Student: An aspartate juts from a loop of this target, an Rrf2 family transcriptional regulator from Rhizobium, toward an antibody Fv.

The target is: MSVLLDLGIRLLVLAAARAPDKVTIRETAASCAASHAHLAKAANRLVKGGFLCSLRGRRGGLKLALPPEAIDLGAVVQSLLGSQPACHVRDEVLVGWRRVQDEAASAYVRHLAKMTLSDIL

The starting Fv is: VH: EVQLVESGAEVKKPGSSVKVSCKASGGTFSTAGISWVRQAPGQGLEWMGRIVRSRGTARYAQKFQGRVTITADESTSTAYMELSSLRSEDTAVYYCARMRLLGGGQLRMYWGQGTTVTVSS VL: QSALTQPASVSGSLGQSVTISCTGTSSDVEDYMPVSWYQQHPGKAPNLMIYDTNRQSGVSNRFSGSKSGNTASLTISGLQAEDEADYYCSSWDDDSDLVFGGGTKLTVL

This is the structural model for those sequences.
């Protein structure tokens, strides 16, 4: 399981728990002894995906963009992992392996798409 | 493809109640997050409330608190909105709606076809 | 409760551009409000066009959303007759209530 996935899910769960108050990367990193850099990357992907809103200004922070029951877990995971089959033909030896991995990743995302953030709160 | 299908039009007397159903079909779709929105003739959209996860818990707009009850039956994927103590100004089209955030800034919206409720003596 | 203010009506000629504004009544400097834009033709349910500033799949590139401060804007370029409709903005407030603007009627001249 990706570190980025765990940190991103943690951000979402904490944002839901702290609503209507904001959560910060600093507070989250301190609570789980995580790299600020990894947590910032997860946050950025979730903001670009539309799952979190980022506050500018003196007291920056993060909030859920929508209620938890509107946030698709499959979409969250896809945004955090970002992996898609690449059209790279550099390694013909592994083509079959990569195809099977992509199929497994797709099945994983499809399973989670049956659920929302509210299902894990 | 997900569809929301509402119950048929109703004519009601003042002081009575109406219960509108909204059945979700297609895909893996729970009733969590289904909202009810009404629109009186020639007027704007007015949010009434939504289902929040956790055993049919609902959140209501202040205007309707005490008169509206929003429930769900997950075994049939059906949400219900009941409005009591009807008045002539409750004459409107009642929509159910659901949103699902897909990531990448894409928000999928599902609307029922609308249920006309007419309150007249 | 927050409110969203829209002009009651706007008009434009075929081929021109119009902009519809949506302004929140709260002036909190920590406003994170992603605003959605809906188009509604008579007798039909609203259709989501823009979420925050993102045009939704299947929506013409003539529609664009922007925001600045406490105001979101919907711009429709190259006006066509079928753009004549009611337009609503919406957002979630801090109490997780869904708020709609009063709506704007677009007339295409």
């Amino acid at each position: 399981m990706s570190v980025l996935l765990d940190l991103g899910i943690r951000l979402l769960v904490l944002a839901a728990a702290r609503a209507p108050d904001k959560v910060t990367i600093r507070e989250t990193a301190a609570s789980c002894a995580a790299s600020h850099a990894h947590l910032a990357k997860a946050a950025n992907r979730l903001v670009k995906g539309g799952f979190l809103c980022s506050l500018r200004g003196r007291r920056g922070g993060l909030k859920l963009a929508l209620p938890p029951e509107a946030i698709d877990l499959g979409a969250v995971v896809q945004s955090l992992l970002g992996s898609q089959p690449a059209c790279h033909v550099r390694d013909e030896v592994l083509v079959g392996w990569r195809r099977v991995q992509d199929e497994a990743a797709s099945a994983y995302v499809r399973h989670l798409a049956k659920m929302t953030l509210s299902d894990i709160l | 493809e997900v569809q929301l299908v509402e119950s048929g039009a109703e004519v009601k007397k003042p002081g009575s109640s109406v219960k509108v159903s909204c059945k979700a079909s297609g895909g893996t779709f729970s009733t969590a997050g289904i909202s009810w929105v009404r629109q009186a003739p020639g007027q704007g959209l007015e949010w009434m409330g939504r289902i929040v996860r956790s055993r049919g818990t609902a959140r209501y707009a202040q205007k309707f608190q005490g008169r509206v009850t929003i429930t769900a039956d997950e075994s049939t994927s059906t949400a219900y909105m009941e409005l009591s103590s009807l008045r002539s100004e409750d004459t409107a089209v009642y929509y159910c709606a659901r949103m699902r955030l897909l990531g990448g800034g894409q928000l999928r919206m599902y609307w029922g076809q609308g249920t006309t409720v007419t309150v007249s003596s | 409760q927050s409110a969203l203010t829209q002009p009651a009506s706007v008009s434009g000629s075929l081929g021109q551009s119009v902009t519809i504004s949506c302004t929140g009544t709260s002036s909190d400097v920590e406003d994170y409000m992603p605003v959605s834009w809906y188009q509604q033709h008579p007798g039909k349910a609203p259709n989501l066009m823009i979420y925050d500033t993102n045009r939704q799949s299947g929506v013409s590139n003539r529609f664009s959303g922007s925001k600045s401060g406490n105001t979101a804007s919907l711009t429709i370029s190259g006006l066509q007759a079928e753009d004549e409709a009611d337009y609503y903005c919406s957002s979630w407030d801090d109490d997780s209530d869904l708020v709609f603007g009063g709506g704007t009627k677009l007339t295409v001249l």

How do they meet?

Tutor: That aspartate, Asp72, forms a salt bridge with heavy Arg100, while heavy Leu101 rests against the target's Gly50, Phe51 and Leu66. All structures and binding changes here are computed, not measured. Binder residues are always labelled heavy or light; the rest are the target's. Numbering runs sequentially along each chain.

Student: Describe the change in predicted affinity from the first trial, heavy G33R+L101W.

Tutor: It falls sharply, so the starting design remains the template, our best so far. Heavy Gly33 grazed Glu69 and heavy Leu101 covered the hydrophobic patch, but the variant cannot be placed reliably. Crowding is plausible, from either larger side chain.

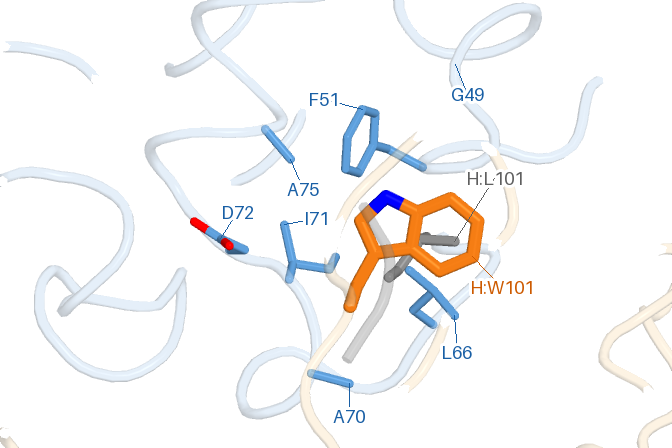
Heavy L101W near the target's Phe51 and Leu66, with the old side chain gray, the new one orange and target residues blue. Each close-up shows one of several predicted models, with close polar atoms joined by dashes; some don't hold up in repeat predictions, and the text doesn't count them.

Student: Does light P34L bind more tightly or more loosely than the template?

Tutor: Neither; it is predicted to bind about as well. Leucine leans on Cys53 just as proline did, and heavy Met99 settles against Ala70. Extra hydrophobic bulk seems to add little, and the template stays.

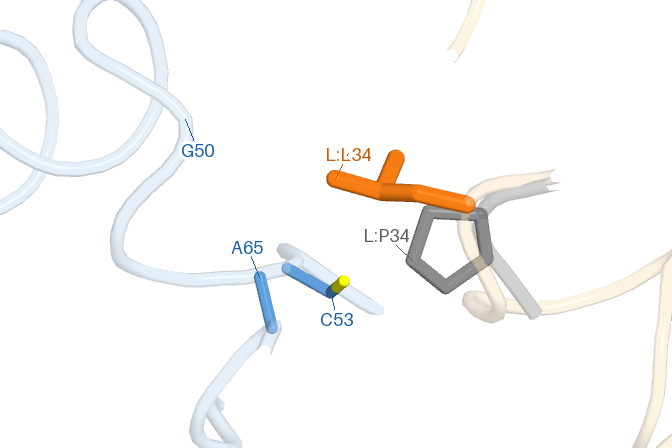
Light P34L beside the target's Gly50, Cys53 and Ala65.

Student: Would heavy G105S + light Y51G bind less well?

Tutor: Yes, far less well in the prediction. Heavy Ser105 keeps the backbone hydrogen bond with Gly49 and adds one to the Lys48 backbone. But removing light Tyr51, a framework residue, sacrifices its hydrogen bond to the Gly50 backbone and its contact with Leu66. Light Asp94 also loses its salt bridge with Lys63. The missing tyrosine is the likelier cause, though the trial doesn't isolate it.

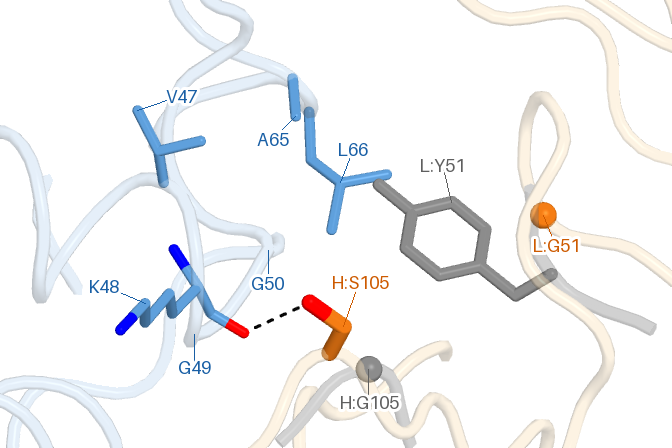
Heavy G105S + light Y51G near the target's Lys48, Gly49, Gly50 and Leu66.

Student: True or false: heavy S30N+M99A would favor binding.

Tutor: False; predicted binding is essentially unaffected, so neither is kept. Heavy Asn30 brushes Lys114 and Asp119, where serine had no lasting contact. Heavy Ala99 skims Ala70, much as methionine did, and light Tyr32 slips off Leu55.

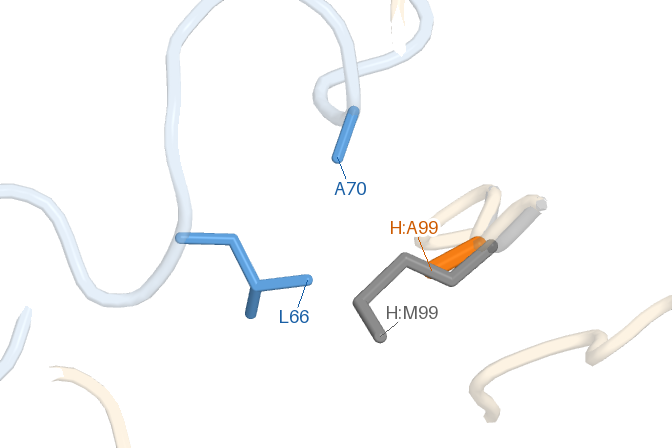
Heavy M99A beside the target's Leu66 and Ala70.

Student: What happens to binding if we go with heavy R53H+G105R?

Tutor: It is predicted to improve, and this becomes the template. Heavy Arg105 trades glycine's bond with Gly49 for hydrogen bonds to the Val47 and Lys48 backbone, and lies against Gly50. Arginine may suit the carbonyls exposed at this helix end. Heavy His53 only grazes the target around Ser118, like its predecessor, while heavy Leu102 now meets Asp72. The credit belongs to the pair.

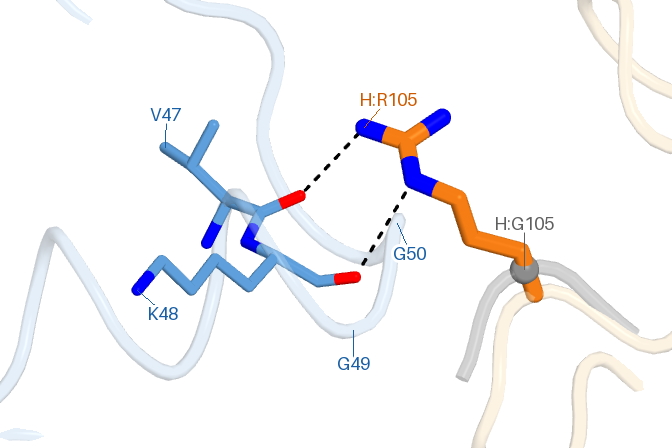
Heavy G105R beside the target's Val47, Lys48, Gly49 and Gly50.

Student: How does predicted affinity change with light W92K?

Tutor: It holds steady, so tryptophan stays. Its ring sat against Pro67; lysine instead runs along Leu64, Ala65 and Leu66 and hydrogen-bonds to the Leu64 backbone. Light Ser96 picks up Pro67 as heavy Arg50 leaves it. It looks like an even exchange.

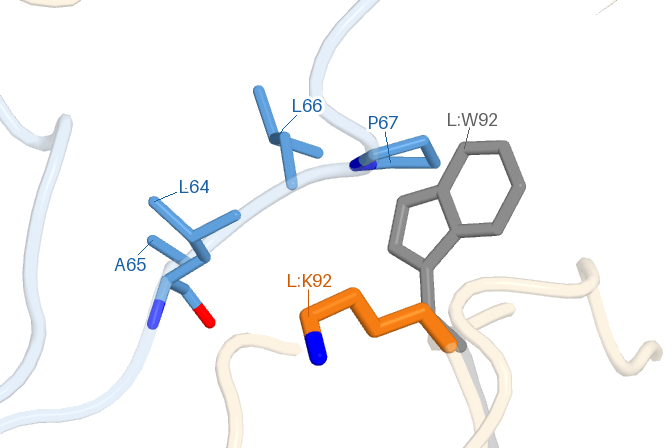
Light W92K along the target's Leu64, Ala65, Leu66 and Pro67.

Student: Is light D28Y+Y32V a tighter or a looser binder?

Tutor: Neither, by prediction, and the template stands. Light Tyr28 lies against Arg59, replacing aspartate's salt bridge, while light Val32 gives up tyrosine's contacts with Cys53 and Leu55. Either this edge contributes little or the mutations offset each other.

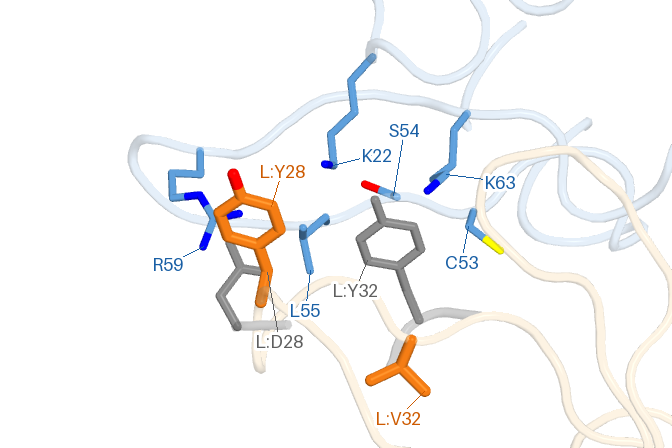
Light D28Y+Y32V near the target's Cys53, Leu55 and Arg59.

Student: Would heavy A32P+M99A bind less well than the template?

Tutor: No, it is expected to bind better, and both mutations carry forward. The contacts don't explain why. Heavy Pro32 loses alanine's faint contacts with Glu69, Thr116 and Ser118, and heavy Ala99 touches Ala70 less than methionine did. Proline might stiffen its loop helpfully. Heavy M99A was in a neutral pair earlier, but on another template, so neither mutation is isolated.

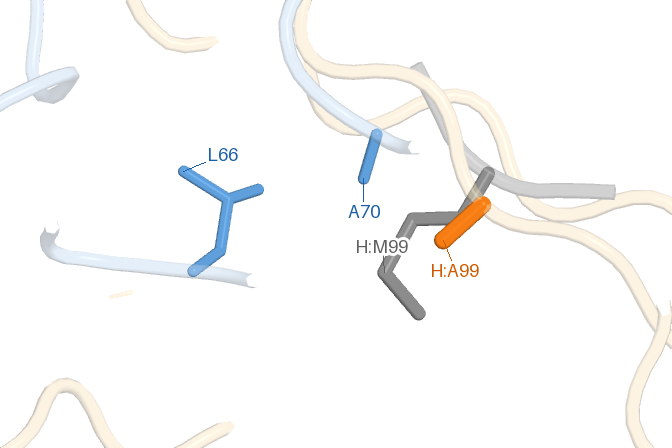
Heavy M99A with the target's Leu66 and Ala70.

Student: True or false: light E30Y would favor binding.

Tutor: False; computed binding hardly moves, and glutamate stays. It skimmed Leu55 and Arg56, while tyrosine skims Lys22. Neither side chain seems engaged enough to matter.

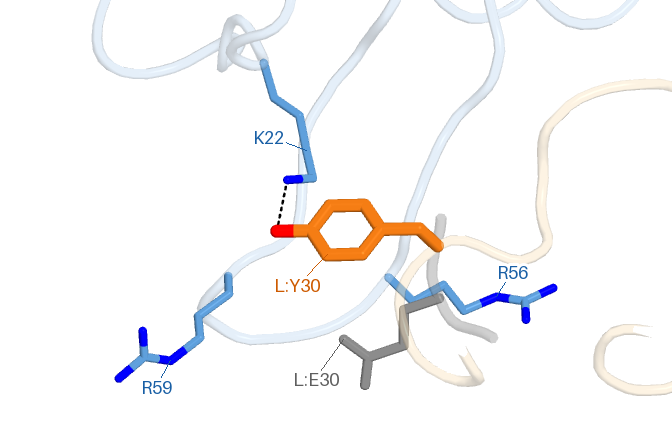
Light E30Y near the target's Lys22, Arg56 and Arg59.

Student: What happens if we go with light P34K?

Tutor: Modelled binding improves, giving a new template. Lysine keeps proline's contacts with Cys53 and Ala65 and also reaches Gly50. Since leucine made no difference here earlier, reach or charge may matter more than bulk. Elsewhere, light Asp94 gains a salt bridge with Lys22 and heavy His53 a backbone hydrogen bond to Glu69, although heavy Arg105 loses its bonds to Val47 and Lys48. Some of the benefit may therefore be indirect.

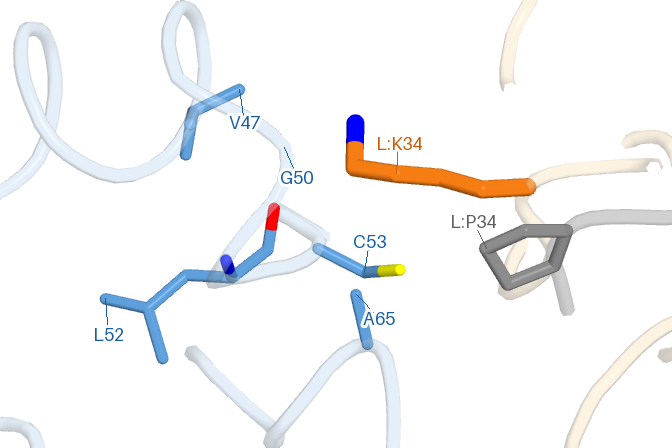
Light P34K beside the target's Gly50, Cys53 and Ala65.

Student: Describe the change in predicted affinity from heavy A99E + light K34P.

Tutor: It falls steeply, and the pair is dropped. No dependable pose emerges, so new contacts are unknown. Restoring proline undoes the previous gain, but the earlier template docked with that proline and differs only by heavy A99E. Heavy Ala99 sat close to Glu69 and Ala70, so a glutamate there may be repelled by Glu69.

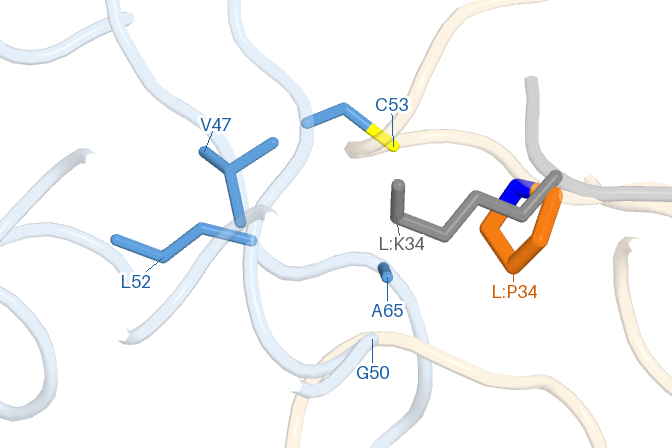
Light K34P, laid onto the template's pose, near the target's Gly50, Cys53 and Ala65.

Student: Does heavy A99I+R100Y bind more tightly or more loosely?

Tutor: Much more loosely, the prediction says. Heavy Arg100 paired with Asp72 and hydrogen-bonded to the backbones of Ala113 and Met115; tyrosine merely rests against Asp72. Heavy Ile99 still only grazes Ala70, so the lost polar network is the likelier cause.

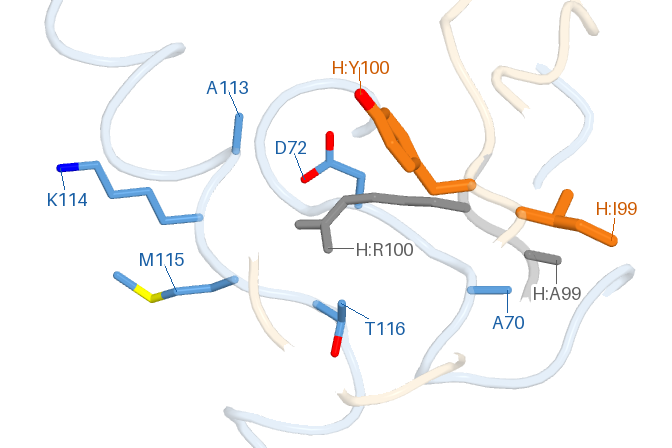
Heavy A99I+R100Y near the target's Ala70, Asp72, Ala113 and Met115.

Student: Would heavy T28W+P32H bind less well?

Tutor: Yes, predicted binding is weaker, and the template stays. Heavy Trp28, like threonine, finds no stable contact. Heavy His32 presses against Glu69, which proline only brushed, and hydrogen-bonds to Ser118. Those added contacts don't explain the decline; losing proline's rigidity might.

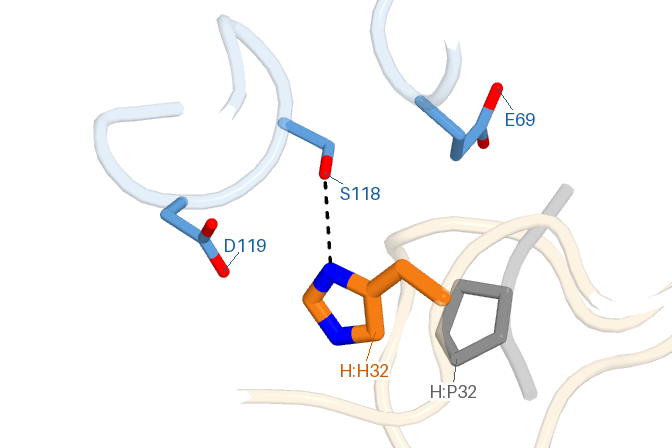
Heavy P32H beside the target's Glu69, Ser118 and Asp119.

Student: True or false: heavy R100W+R105E would favor binding.

Tutor: False; it is predicted to disfavor binding strongly. Heavy Trp100 hydrogen-bonds to Asp72 and touches Thr116, but lacks arginine's salt bridge and backbone bonds. Heavy Glu105 keeps Gly49, loses Gly50, and brings negative charge near backbone carbonyls. Either mutation could be responsible.

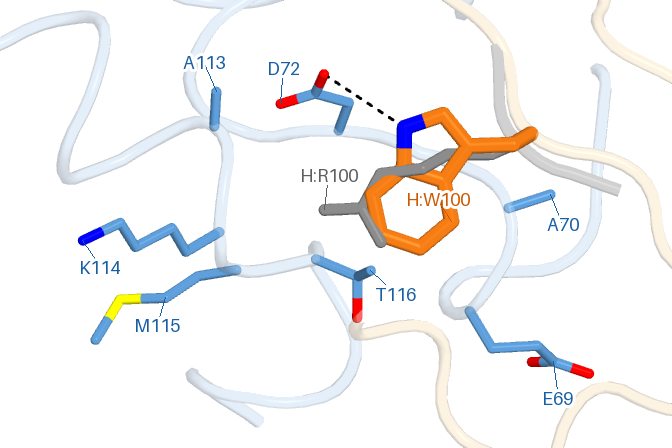
Heavy R100W near the target's Asp72, Ala113, Met115 and Thr116.

Student: Which design is best overall?

Tutor: The one carrying heavy A32P+R53H+M99A+G105R and light P34K. It is predicted to bind far better than the start, with a confidently modelled interface.

Its sequence is: VH: EVQLVESGAEVKKPGSSVKVSCKASGGTFSTPGISWVRQAPGQGLEWMGRIVHSRGTARYAQKFQGRVTITADESTSTAYMELSSLRSEDTAVYYCARARLLGGRQLRMYWGQGTTVTVSS VL: QSALTQPASVSGSLGQSVTISCTGTSSDVEDYMKVSWYQQHPGKAPNLMIYDTNRQSGVSNRFSGSKSGNTASLTISGLQAEDEADYYCSSWDDDSDLVFGGGTKLTVL

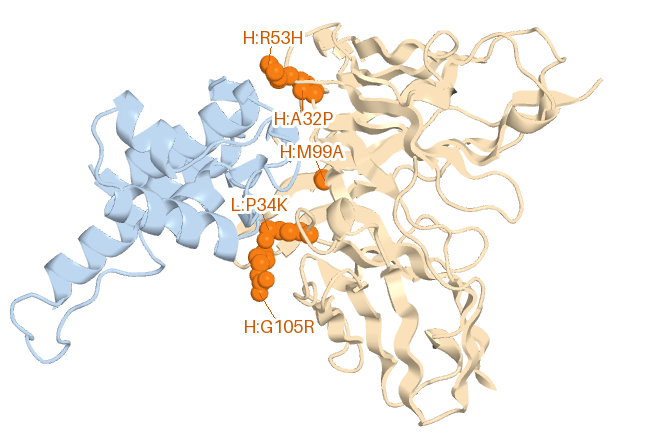
The final complex, with the target pale blue, the binder pale orange and side chains that differ from the start as orange spheres.

Student: So what does this target want from a binder?

Tutor: The predictions favor heavy Arg100, bridging Asp72 and the Ala113 and Met115 backbone, with heavy Arg105 and light Lys34 laying long, positive side chains near Gly50. Heavy Leu101 supplies hydrophobic cover for Phe51 and Leu66, and light Tyr51 bonds to Gly50. Heavy Arg50 complements Glu69, and light Asp94 complements Lys22 and Lys63, though neither was varied. Light position 92 accepts tryptophan or lysine, and the favored design has proline at heavy 32, histidine at heavy 53 and alanine at heavy 99.

The warnings all come from paired mutations, so they are less sure: avoid aromatics at heavy 100, acids at heavy 99 or 105, extra bulk at heavy 33 and 101, and stripping the side chain from light Tyr51.